Mutating a minibinder against aspartyl beta-hydroxylase

The target was a Pseudomonadota aspartyl beta-hydroxylase, or possibly one domain of it: MTYFPGQTRELAKIDHDAIELLVNELSKQAGLWEKWDALKPNRFGVFNGCVQHVVFKYPVDLSDHRLSMTFPIWHDWQPLIQPLIDQAVCPYGYEQGSVARIMLAKLRSCGSIPLHIDSSQSAEIPHKVHIPLQTARGVVMNFAGKDSSHLAVGRAYEVNNRIEHGATNPTGHDRVHLIFDYFSQAPN

The starting binder had 66 residues: SYTEEELEEILQELVDENPEVKKRYDRLSKEKMEEFKLFKKLVKNQSGYSKEEVKEMFDIMLDMLN

The site combined a nonpolar patch (target Trp36, Leu39, Val60, Met69, Phe71 and Pro72) with a more polar loop from Lys40 to Arg43. Binder helices 3 and 4 covered the patch, and the loop between them met the target loop. All structures and binding effects here were computed, not measured. Each design was made from the baseline, meaning the best design so far.

1. The binding outlook for L42K+D63W was strongly negative. Binder Leu42, on helix 3, had sat among target Pro41, Tyr58, Val60, Met69 and Phe71, while Asp63, on helix 4, had formed a salt bridge with target Lys35. The mutant could not be placed reliably. Burying a charge and removing an ion pair were both plausible causes.

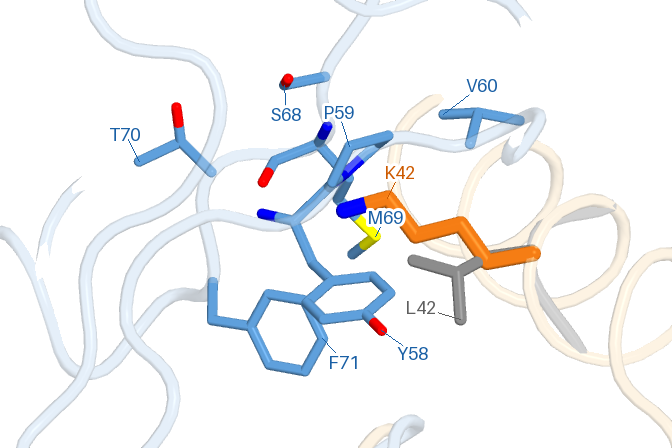
L42K laid onto the earlier pose near target Tyr58, Val60, Met69 and Phe71, with the old side chain gray, the new one orange and the target blue. Dashes in these pictures mark polar contacts in a single prediction; the discussion ignores those that don't recur across predictions.

2. Relative to the baseline, E53Y+M61Y made a far poorer predicted binder. On helix 4, Tyr53 gave up the salt bridge to target Arg43 and hydrogen-bonded to the target Ala38 backbone. Binder Tyr61 kept target Met69, Phe71 and Pro72 but lost Leu39. Binder Tyr49 also switched backbone partners, suggesting that the two added rings had displaced the interface.

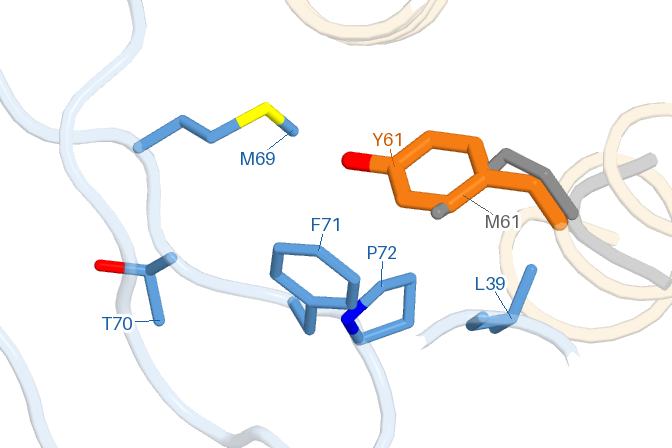
M61Y beside target Leu39, Met69, Phe71 and Pro72.

3. Introduced into the binder loop, Y49H improved the predicted affinity and was carried forward. Like tyrosine, histidine lay against target Pro41 and Arg43 and hydrogen-bonded to the Pro41 backbone, though the bond to Lys40 was absent in this model. Binder Gln46 also reached target Leu62. The smaller polar ring may have let the two loops fit together more comfortably.

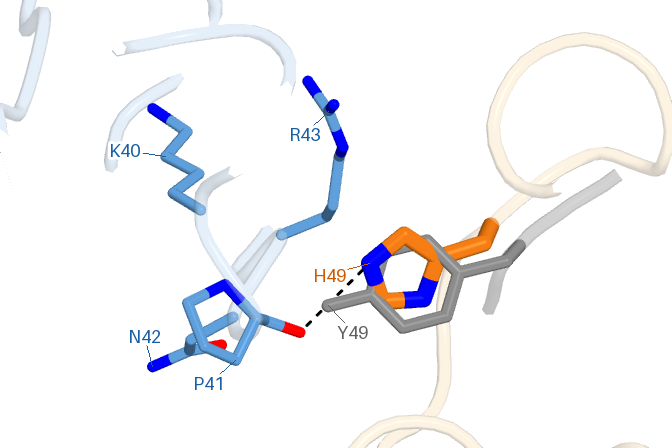
Y49H beside the target loop from Lys40 to Arg43.

4. For K22R, the predicted effect on binding was neutral, and the baseline stayed. Neither lysine nor arginine at this helix 2 position made lasting contact with the target, so a swap that preserved the charge presumably had little to alter.

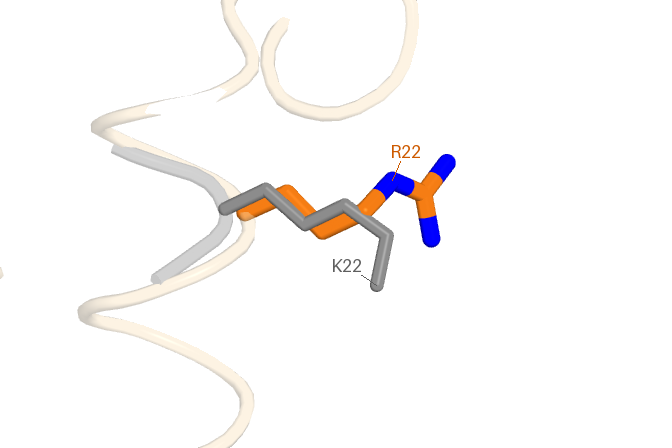
K22R, with no target residue close enough to draw.

5. F39A+K41L+L42Y made a much poorer binder in the prediction. On helix 3, Ala39 kept only target Met69, where phenylalanine had also covered Leu39 and Phe71. Binder Leu41 still touched target Val60. Binder Tyr42 hydrogen-bonded to the target Leu39 backbone but left Pro41, Val60 and Met69. New hydrogen bonds to target Asn42 apparently could not repay the lost nonpolar packing.

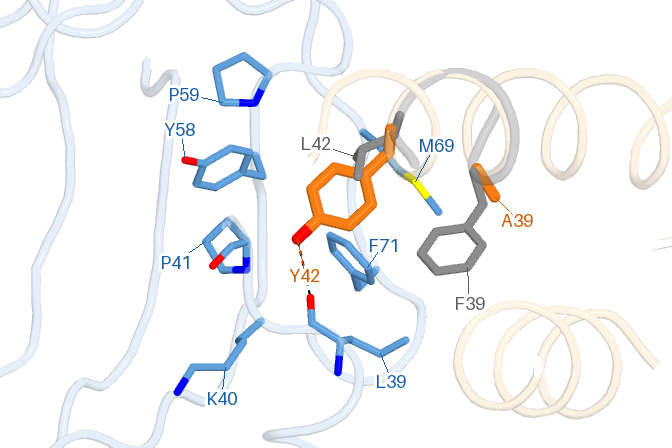
L42Y and F39A among target Leu39, Pro41, Tyr58, Met69 and Phe71.

6. With L38F+M57R+L65A, computed affinity was severely compromised, and no dependable bound structure emerged. Binder Leu38 had covered target Val60 and Met69, binder Met57 had rested on target Leu39, and binder Leu65 had grazed target Pro72. Placing a charged arginine against leucine was a likely problem, though the three mutations were not separated.

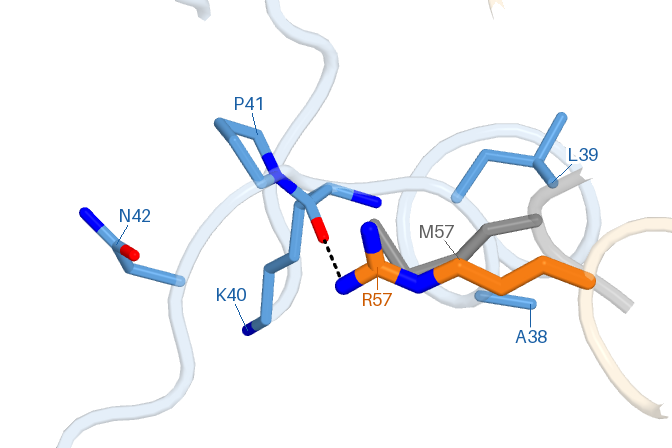
M57R near target Ala38, Leu39 and Pro41.

7. The binding outlook for E56T+M64A was positive, and this became the baseline. On helix 4, Thr56 only brushed target Ala38, against which glutamate had packed. Binder Ala64 sat against target Trp36 and Pro72, whereas methionine had met Pro72 and Ile73. Shorter side chains may have seated the helix better, but neither mutation could be credited alone.

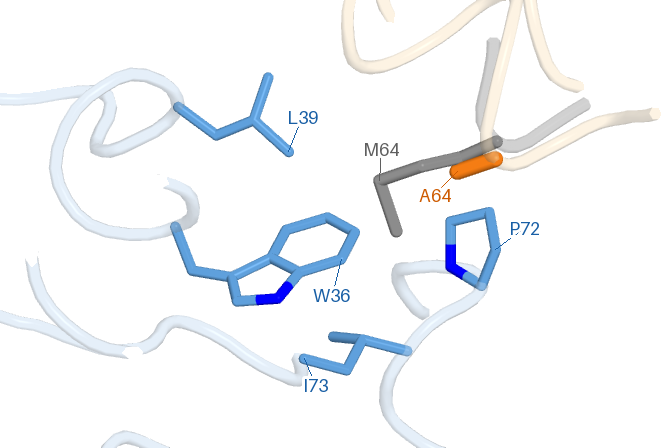
M64A near target Trp36, Leu39, Pro72 and Ile73.

8. L38M+L65I made an equivalent predicted binder and was not kept. Binder Met38 covered target Val60 and Met69 just as leucine had, while binder Ile65 drew back slightly from target Pro72. Both positions seemed to tolerate another nonpolar side chain of similar size.

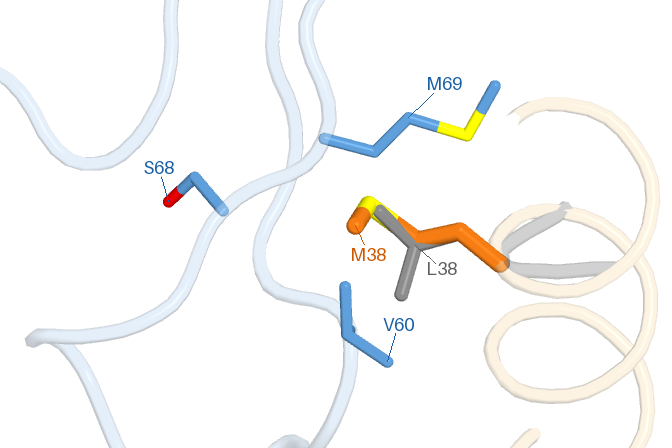
L38M beside target Val60, Ser68 and Met69.

9. Introducing H49K+E53Y lowered the predicted affinity. In the baseline, binder His49 had hydrogen-bonded to the backbone of target Lys40 and Pro41 and leaned on Pro41 and Arg43. Lysine kept only the Lys40 bond. Binder Tyr53 engaged target Leu39, which binder Phe39 no longer touched. Losing one ring, crowding in another, or both could have been responsible.

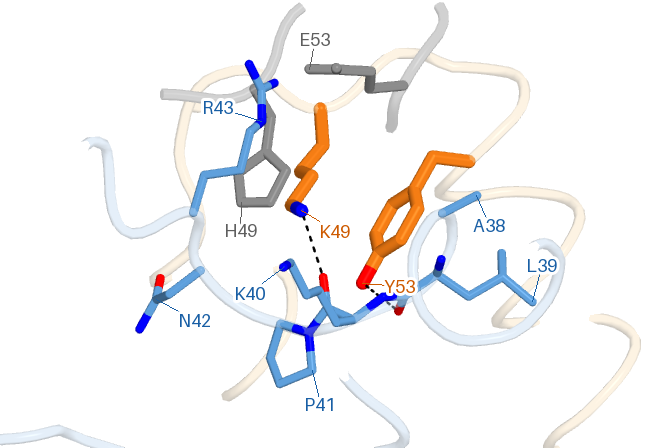
H49K and E53Y along target Ala38 to Arg43.

10. For E35Q+L38K+F39P, the binding forecast was strongly negative, with no trustworthy placement on the target. Binder Glu35 had been peripheral, but Leu38 and Phe39 together had covered target Leu39, Val60, Met69 and Phe71. Lysine probably suited that greasy surface poorly, and proline both removed an aromatic ring and risked distorting helix 3.

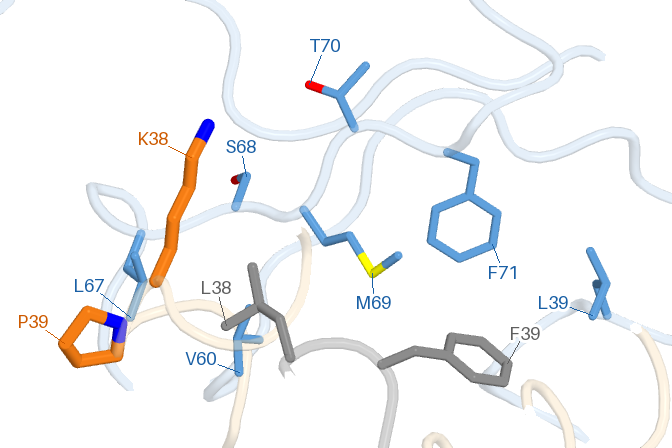
F39P and L38K laid onto the earlier pose near target Leu39, Val60, Met69 and Phe71.

11. S47M left predicted binding level with the baseline and was dropped. In the binder loop, serine had skimmed target Pro41, Arg43 and Phe44. Methionine settled against Phe44, but binder His49 lost its bond to target Lys40, and binder Ile60 lost target Lys35. The gain and losses may have cancelled.

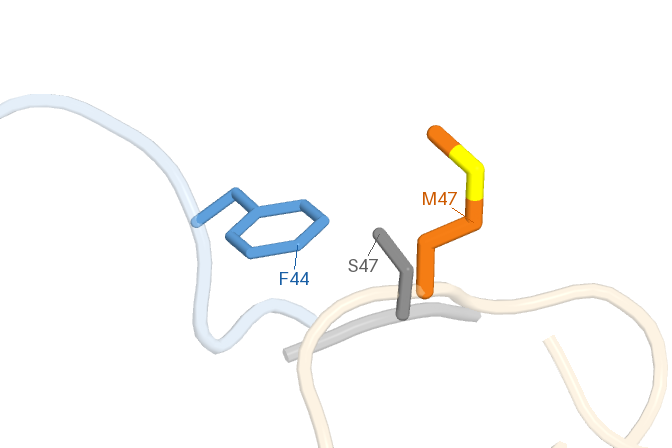
S47M beside target Phe44.

12. With E53N, modelled affinity was conserved, and the baseline stood. Binder Glu53 had only a glancing contact with target Arg43 in this baseline, as did asparagine. That suggested the salt bridge seen at the start was dispensable.

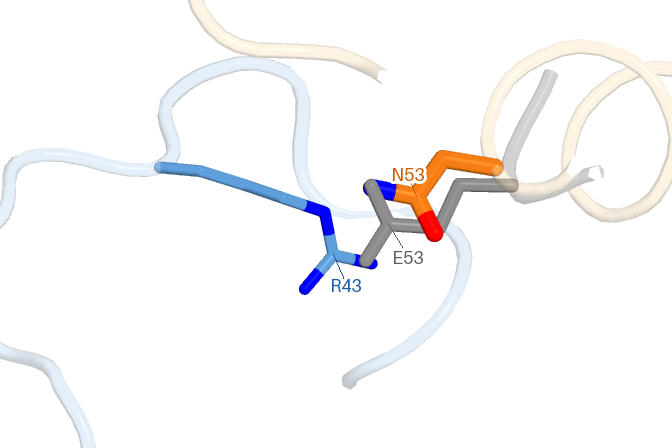
E53N beside target Arg43.

13. The binding outlook for K41E+L42V+E53Q was neutral, so it was not adopted. Binder Glu41 still rested on target Val60 despite the charge reversal, and binder Gln53 grazed target Arg43. Binder Val42 kept target Pro41, Val60 and Met69 but fell short of Tyr58 and Phe71. A smaller nonpolar side chain apparently sufficed there.

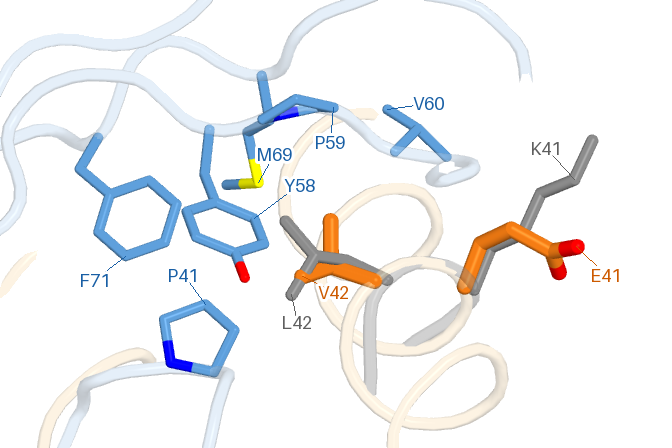
L42V and K41E near target Pro41, Tyr58, Val60, Met69 and Phe71.

14. Relative to the baseline, E53D+A64F made a far weaker predicted binder. Binder Asp53 restored the salt bridge to target Arg43, and binder Phe64 added target Lys35 to its contacts with Trp36 and Pro72. However, binder Ile60 lost target Lys35 and Trp36. The bulky ring may have propped helix 4 away, gaining contacts at a neighbor's expense.

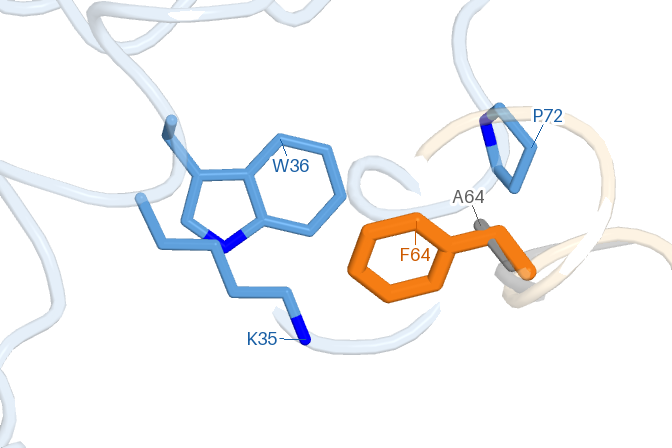
A64F beside target Lys35, Trp36 and Pro72.

15. Introduced together, E5K+L42V+Q46G improved the computed affinity and were kept. Binder position 5, on helix 1, had no steady target contact either way, and Val42 packed as in design 13. Binder Gly46 largely gave up glutamine's contact with target Pro41, while neighboring Ser47 gained hydrogen bonds to the target Pro41 backbone and Asn42. Binder His49 lost its bond to target Pro41, and binder Met61 lost target Leu39. Glycine's backbone freedom may have let the loop settle, although it was never tested alone.

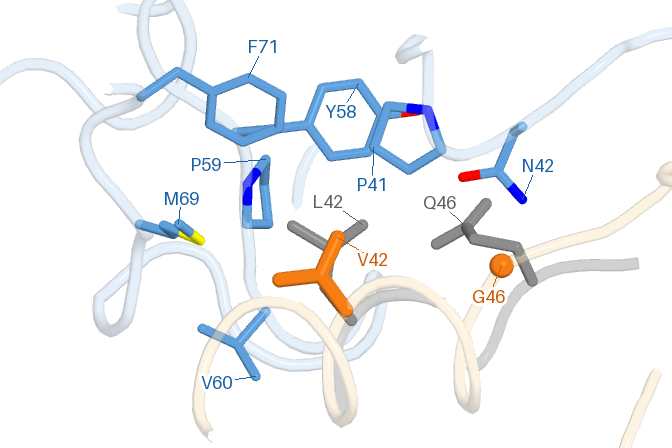
L42V and Q46G near target Pro41, Asn42, Val60 and Met69.

The best design was number 15, which carried E5K+L42V+Q46G+Y49H+E56T+M64A and was predicted to bind far better than the start, with a confidently modelled interface: SYTEKELEEILQELVDENPEVKKRYDRLSKEKMEEFKLFKKVVKNGSGHSKEEVKTMFDIMLDALN

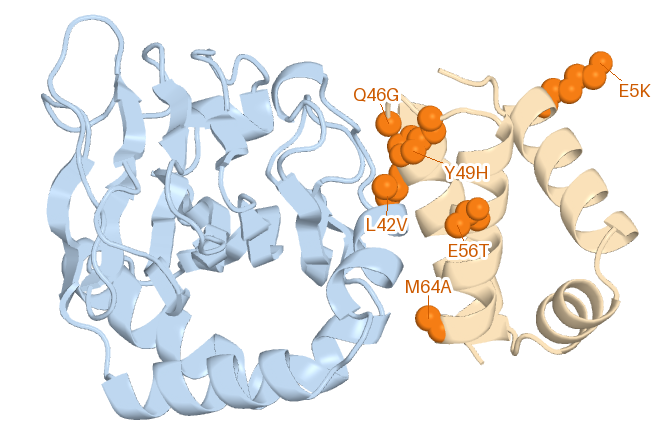
The final complex, with the target pale blue, the binder pale orange and the mutated side chains as orange spheres.

For this target, the predictions favored a nonpolar face on binder helix 3: leucine or methionine at 38, phenylalanine at 39, and valine or leucine at 42, together covering target Leu39, Pro41, Val60, Met69 and Phe71. On helix 4, Met57, Ile60, Met61, a small Ala64 and leucine or isoleucine at 65 continued that face over target Trp36, Leu39 and Pro72.

At the polar edge, they favored a binder loop with Gly46, Ser47 and His49, the latter two hydrogen-bonding along target Lys40 to Arg43. Binder Asn45 retained its bond to the target Val60 backbone, and binder Asp63 its salt bridge to target Lys35, though neither was tested alone. Binder position 41 tolerated a charge reversal, and 53 accepted neutral amides.

The predictions argued against positive charges at binder positions 38, 42 and 57, alanine or proline at 39, and large aromatics at 42, 53, 61 and 64. Each of those warnings came from combined mutations, so the blame on any single position remained an inference.